# Designing a minibinder for a Mycobacteriales monooxygenase

The target is antibiotic biosynthesis monooxygenase from Mycobacteriales.

Target sequence: MHTAFIRVRVRPEHAERAARAMLGLVEPTLAEPGCITYEFYRDLDDPGLFHCFEHWDTRQSLDDHGSTVHVRAFLDEFGPVIEQWDSHHTVGLS

Starting binder: MSLVRKRAWVFLSYNRETGEYALQIIIKEADDPDPAHARVILKETLPSAEEAREAVKELPEPIREAVEELIEEAPGSYLNFYRFEYEEER

This is the structural model for those sequences.
């Protein structure tokens, strides 16, 4: 199992459109081979900050996700509103 | 001659099994407030790092440097992203 935590920051005036675009990734991503968990969260303190929590069965499934049509289309349209993107790859302590 | 400030978004995804690099580059004038005016200038999947470098060889140096840094990082992550500004003559 491969676990990733992603943080995405947008300008607050774009937050609602970004939230809708991120939610649009959920169903297509859950349909991908090897996707176990794919969830977005809005930060409680920072109106432009979102968190994504992902579980994949293998690192290869995660690699394949990055090149999918739905991810690349999302980046075409909403990439320019992204101000910061951080990825953290982890293994569970528990 | 005048300088135009551009903003670039460079996305790279690396597939460890196939060795392929999915490269996507978007630009906009930096002082334009409308993100809908951003343009995709490159969107390709390349079979090697060398071909990814070749794909950007005619692009401005700041973009080539960003792609090189992302290629160097790619074995350690599945998607990398740089956002930066650069100047270009009209």
């Amino acid at each position: 199992m491969h676990t990733a935590f992603i943080r995405v920051r947008v300008r607050p005036e774009h937050a609602e459109r970004a939230a809708r675009a991120m939610l649009g990734l959920v169903e297509p991503t859950l349909a991908e081979p090897g996707c176990i968990t794919y969830e977005f969260y809005r930060d409680l303190d920072d109106p432009g900050l979102f968190h994504c929590f992902e579980h994949w069965d293998t690192r290869q499934s995660l690699d394949d996700h990055g090149s999918t049509v739905h991810v690349r289309a999302f980046l075409d349209e909403f990439g320019p509103v992204i101000e910061q993107w951080d990825s953290h790859h982890t293994v569970g302590l528990s | 001659m005048s300088l135009v400030r551009k903003r670039a978004w460079v996305f790279l995804s690396y597939n460890r099994e196939t060795g392929e690099y999915a490269l996507q580059i978007i630009i906009k004038e930096a002082d334009d407030p409308d993100p809908a005016h951003a343009r995709v200038i490159l969107k390709e999947t390349l079979p090697s790092a060398e071909e990814a470098r070749e794909a950007v060889k005619e692009l401005p140096e700041p973009i080539r440097e960003a792609v090189e840094e992302l290629i160097e990082e790619a074995p350690g992550s599945y998607l990398n992203f740089y956002r930066f500004e650069y100047e270009e003559e009209r």

All structures and binding changes here are computer predictions, not laboratory measurements.

## The binder's first strand

Binder F11 rests against target L75 and G79, while binder P33 grazes target R11 from a loop. What does F11Y + P33R do?

Prediction: Computed binding goes down sharply, and the starting design stays. No reliable complex emerges. The added hydroxyl may suit the nonpolar patch poorly, or the arginine may repel target R11, but the effects cannot be separated.

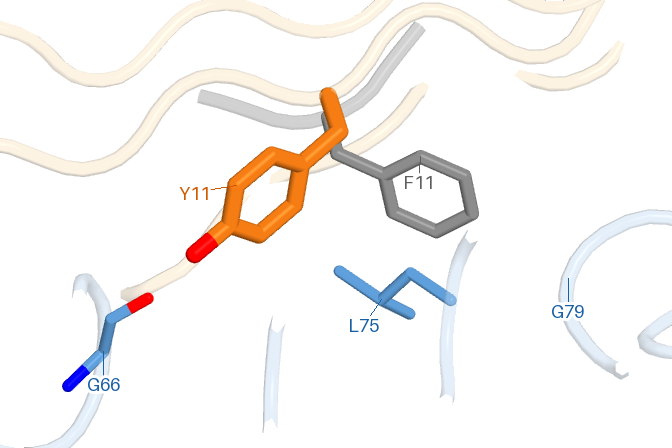
F11Y is overlaid on the earlier design's pose near target G66, L75 and G79, with the old side chain gray, the new one orange and target residues blue. Each close-up shows one of several predicted models, with close polar atoms joined by dashes; some don't hold up in repeat predictions, and the text doesn't count them.

Binder W9 lies against target G79 and P80 and hydrogen-bonds to the backbone of G79 and I82. How does W9T fare?

Prediction: It is predicted to bind far worse than the starting design, with no dependable placement on the target. Threonine is probably too short to replace the indole's broad face or reach those backbone groups.

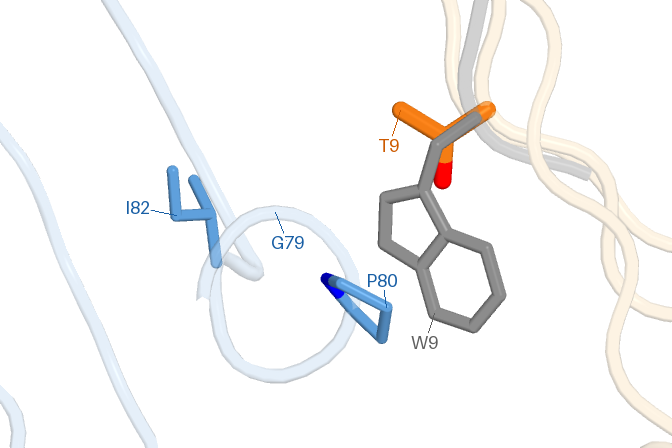
W9T is overlaid on the earlier design's pose beside target G79, P80 and I82.

## Along the target's helices

On the third strand, binder K43 touches target R72 and forms a salt bridge with D76. What follows from K43Y?

Prediction: The variant underperforms the starting design in silico, and its bound position is uncertain. A neutral ring cannot form a salt bridge with either charged target residue, which may explain the loss.

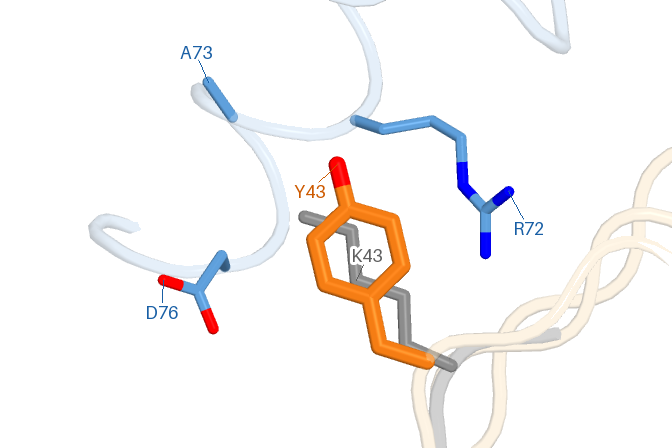
K43Y is shown with target R72, A73 and D76.

Binder A22, on the second strand, only brushes target S67 and R72. Does A22G matter?

Prediction: Computed binding is about the same, so alanine stays. Glycine still skims target R72, and contacts elsewhere shift in both directions. The methyl group seems to contribute little.

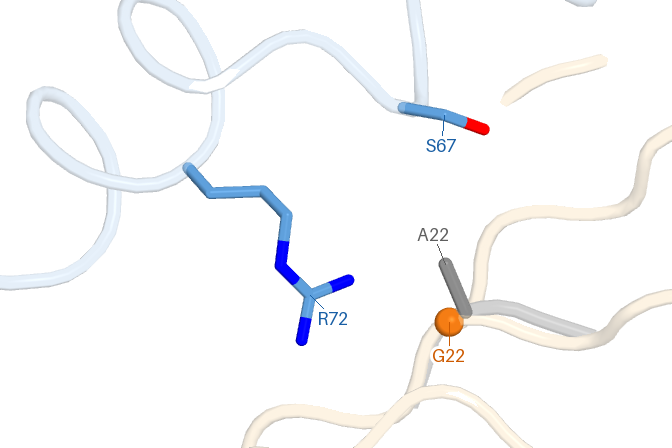
A22G appears beside target S67 and R72.

In a loop, binder E17 touches target Q60 and hydrogen-bonds to it through its own backbone. What happens with E17F?

Prediction: The variant is predicted to bind better and becomes the best design so far. F17 spreads across target R59, Q60 and D63, while binder N15 trades its hydrogen bond to Q60 for contact with D63. The ring probably covers the nonpolar stems of these polar side chains, and removing a negative charge near D63 may also help.

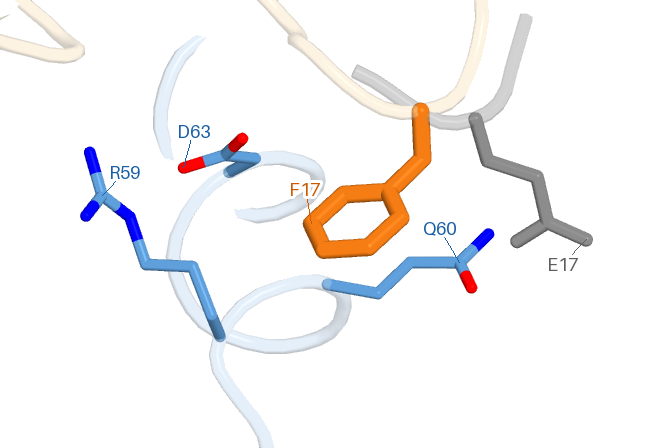
E17F is shown with target R59, Q60 and D63.

On the second strand, binder Q24 hydrogen-bonds to target R72 and D76, and also to the R72 backbone. What does shortening it with Q24N do?

Prediction: It comes out behind the E17F design in the prediction and is set aside. N24 keeps the side-chain hydrogen bonds but loses the one to the target backbone. In these surroundings, the shorter amide apparently cannot satisfy the same partners.

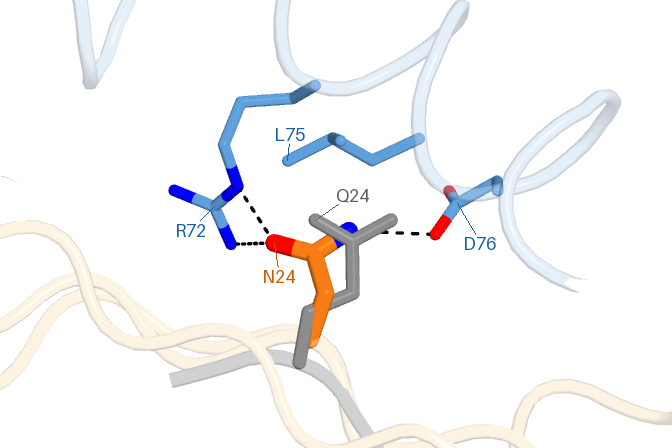
Q24N appears with target R72, L75 and D76.

Binder V40, on the third strand, sits against target D76. How does V40E fare?

Prediction: Computed binding goes down steeply from the best design so far, and no trustworthy arrangement is found. The likely cause is repulsion between the new carboxylate and target D76.

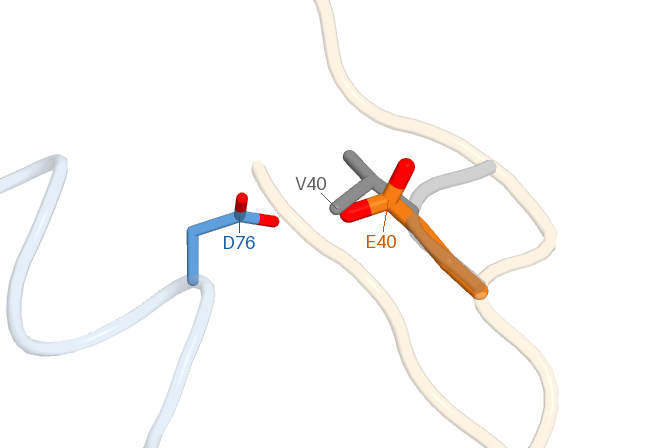
V40E is shown next to target D76.

Binder Q24 hydrogen-bonds to target R72 and D76, while binder K43 touches both and pairs with the charge of D76. What about Q24N + K43D?

Prediction: The pair outperforms the E17F design in silico, so the best design so far now carries E17F + Q24N + K43D. D43 forms a salt bridge with target R72, despite lying near the like-charged D76. N24 hydrogen-bonds to target D76 and the R72 backbone, and touches L75.

Since Q24N alone underperforms, K43D makes the difference in this background, perhaps by holding R72 where the shorter amide can reach its backbone. K43D is not tested without Q24N.

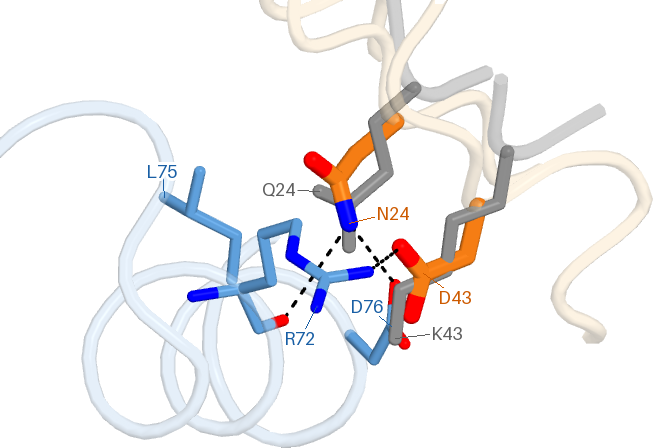
Q24N + K43D is shown with target R72, L75 and D76.

Binder F17 covers target R59, Q60 and D63, and binder I26, on the second strand, meets target D76 and P80. What does F17S + I26Y do?

Prediction: This variant falls far behind the best design so far in the prediction. S17 keeps only a hydrogen bond to target Q60. Y26 hydrogen-bonds to target L75 and D76, but binder N24 loses its bond to the R72 backbone. Lost ring contact or crowding by tyrosine could be responsible, and the new hydrogen bonds do not compensate.

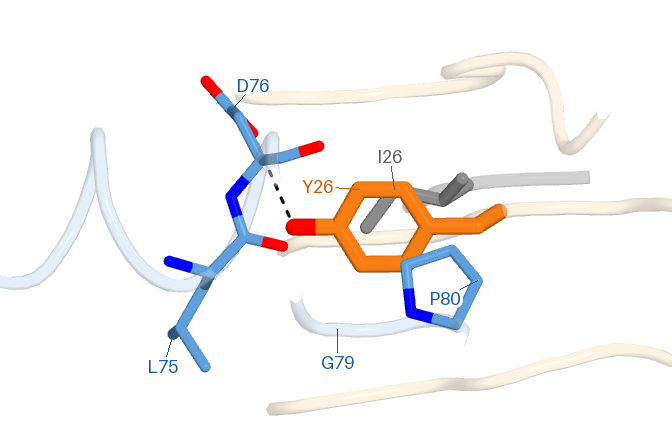
I26Y appears with target L75, D76, G79 and P80.

Binder T45, on the third strand, now has only glancing contact with target S67 and R72. What comes of T45L?

Prediction: Computed binding holds level, and threonine stays. Leucine makes fuller contact with the same residues, but nonpolar bulk may be worth little at this polar spot.

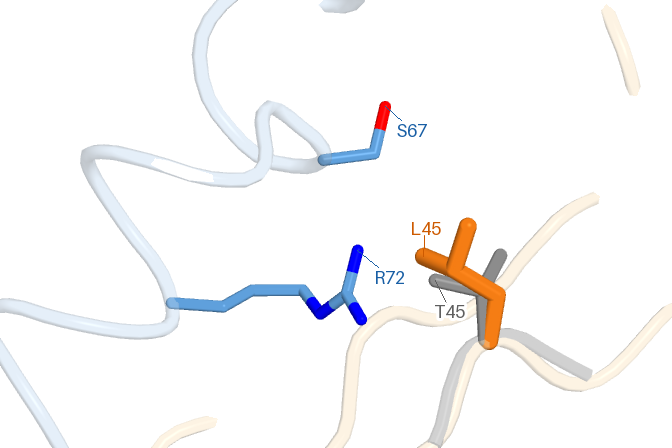
T45L is shown beside target S67 and R72.

## The target's strands

On the binder's fourth strand, F81 lies along target I82, E83, Q84 and W85. How does F81M fare?

Prediction: Computed binding goes up, and F81M joins the best design so far. M81 touches target I82, Q84 and W85, and binder L79 gains a backbone hydrogen bond to W85. Flexible methionine may let the binder and target strands settle together more readily than the rigid ring does.

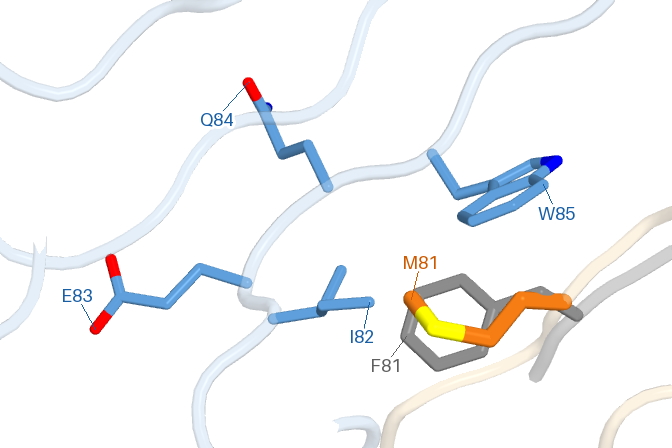
F81M appears with target I82, E83, Q84 and W85.

In the adjoining loop, binder Y78 leans on target L62 and H89. What does Y78L change?

Prediction: It roughly ties with the F81M design in silico and is not kept. L78 touches target L62, S87, H88 and H89, while binder S13 and E44 lose contacts. An aromatic ring appears unnecessary here.

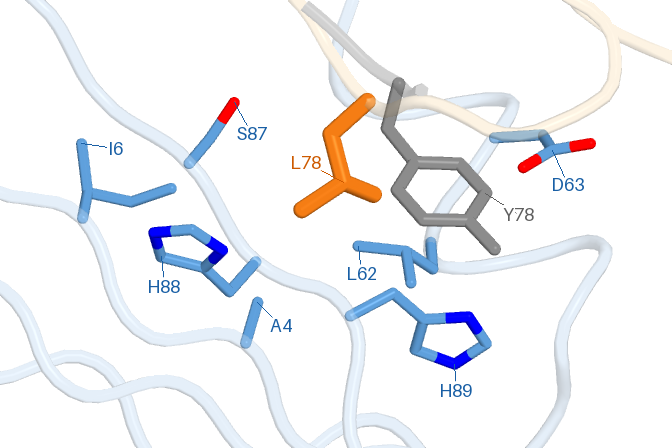
Y78L is shown among target residues including L62, S87, H88 and H89.

## Around target D76 and the flanking contacts

Binder F17 spans target R59, Q60 and D63, while binder N24 touches target L75 and hydrogen-bonds to D76 and the R72 backbone. What happens with F17D + N24E?

Prediction: The variant is predicted to bind far worse than the best design so far. D17 touches only target Q60. E24 contacts target R72 and L75, but loses the hydrogen bonds and brings its charge close to D76. Both reduced coverage and repulsion are plausible causes.

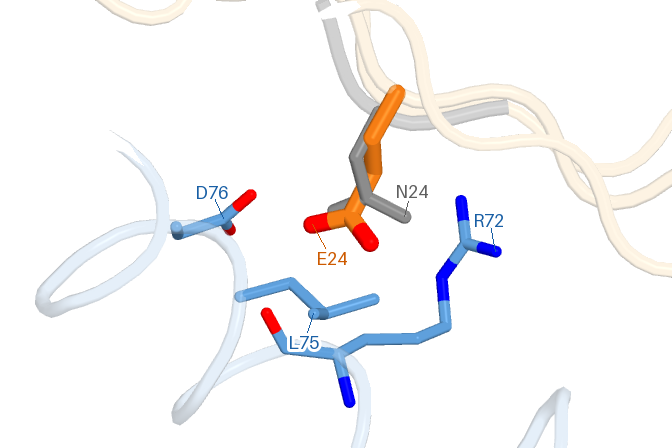
N24E appears with target R72, L75 and D76.

Binder I26 nestles against target D76 and P80. What is the effect of I26T?

Prediction: It underperforms the best design so far by a wide margin in silico. T26 reaches only target P80, binder N24 loses its bond to the R72 backbone, and binder P35 and D43 also lose contacts. Isoleucine's shape and nonpolar bulk probably support the surrounding interface.

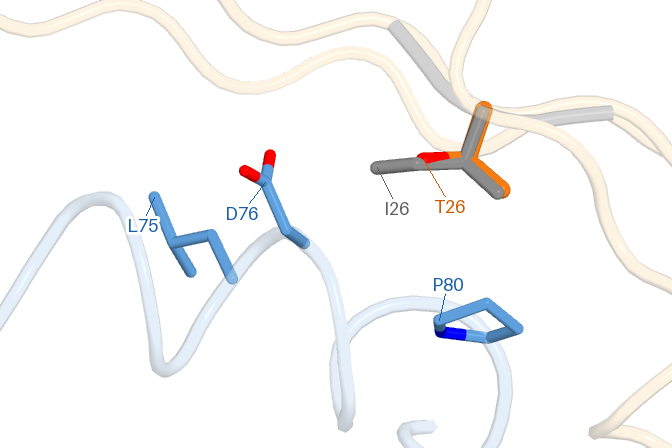
I26T is shown with target L75, D76 and P80.

Binder I26 contacts target D76 and P80, whereas binder N80, on the fourth strand, scarcely reaches target W85. How does I26M + N80H fare?

Prediction: Computed binding goes down, and neither mutation is kept. M26 touches target G79 and P80 but leaves D76, H80 makes no lasting contact, and binder L79 loses its backbone hydrogen bond to target W85. The result fits a preference for isoleucine, though N80H could instead be disturbing the fourth strand.

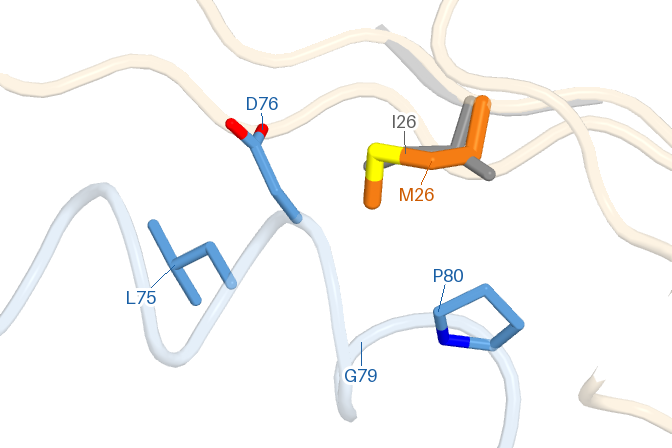
I26M appears with target L75, D76, G79 and P80.

Binder E44, on the third strand, hydrogen-bonds through its backbone to target R72, and binder Y78 touches target L62 and H89. What does E44K + Y78F do?

Prediction: It comes out about even with the best design so far in the prediction and is not adopted. K44 hardly meets target R72, F78 contacts target I6, L62, H65 and G66, and binder S77 gains a backbone hydrogen bond to target R59. The mutations may each be neutral, or their effects may cancel.

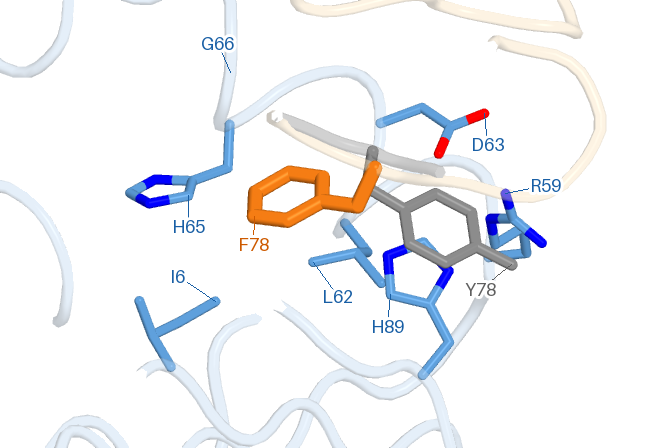
Y78F is shown among target residues including I6, L62, H65 and G66.

## The whole interface

The best design overall carries E17F + Q24N + K43D + F81M. It is predicted to bind far better than the starting design, with a confidently modelled interface.

Final binder: MSLVRKRAWVFLSYNRFTGEYALNIIIKEADDPDPAHARVILDETLPSAEEAREAVKELPEPIREAVEELIEEAPGSYLNMYRFEYEEER

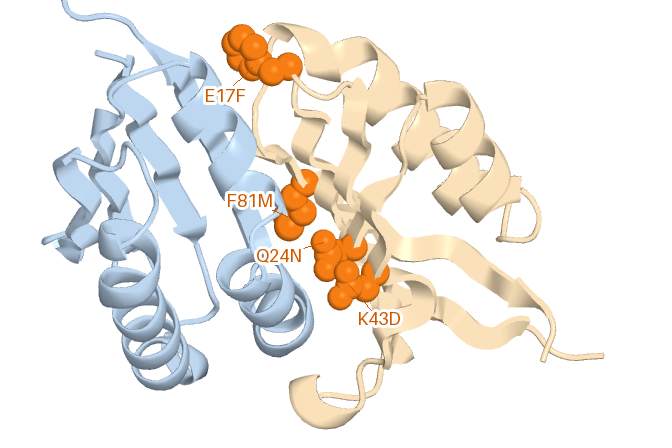
The final complex shows the target in pale blue and the binder in pale orange, with side chains that differ from the start as orange spheres.

On the target patch around L75, G79 and P80, the predictions favor large, well-fitted hydrophobic side chains: binder W9, which also hydrogen-bonds to the target backbone, F11 and I26. Avoid threonine at 9 or 26. Tyrosine at 11 or 26 and methionine at 26 are suspect, though each appears only alongside another mutation.

At target R72 and D76, the predictions favor a short amide at binder 24 together with aspartate at 43. Avoid Q24N alone, tyrosine at 43, glutamate at 40 and probably glutamate at 24. An acid near target D76 seems acceptable when it can form a salt bridge with R72.

On the flanks, the predictions favor phenylalanine at binder 17, across target R59, Q60 and D63, and flexible methionine at binder 81, beside target I82 and W85. Binder positions 22, 45 and 78 tolerate the substitutions tried, with no predicted gain.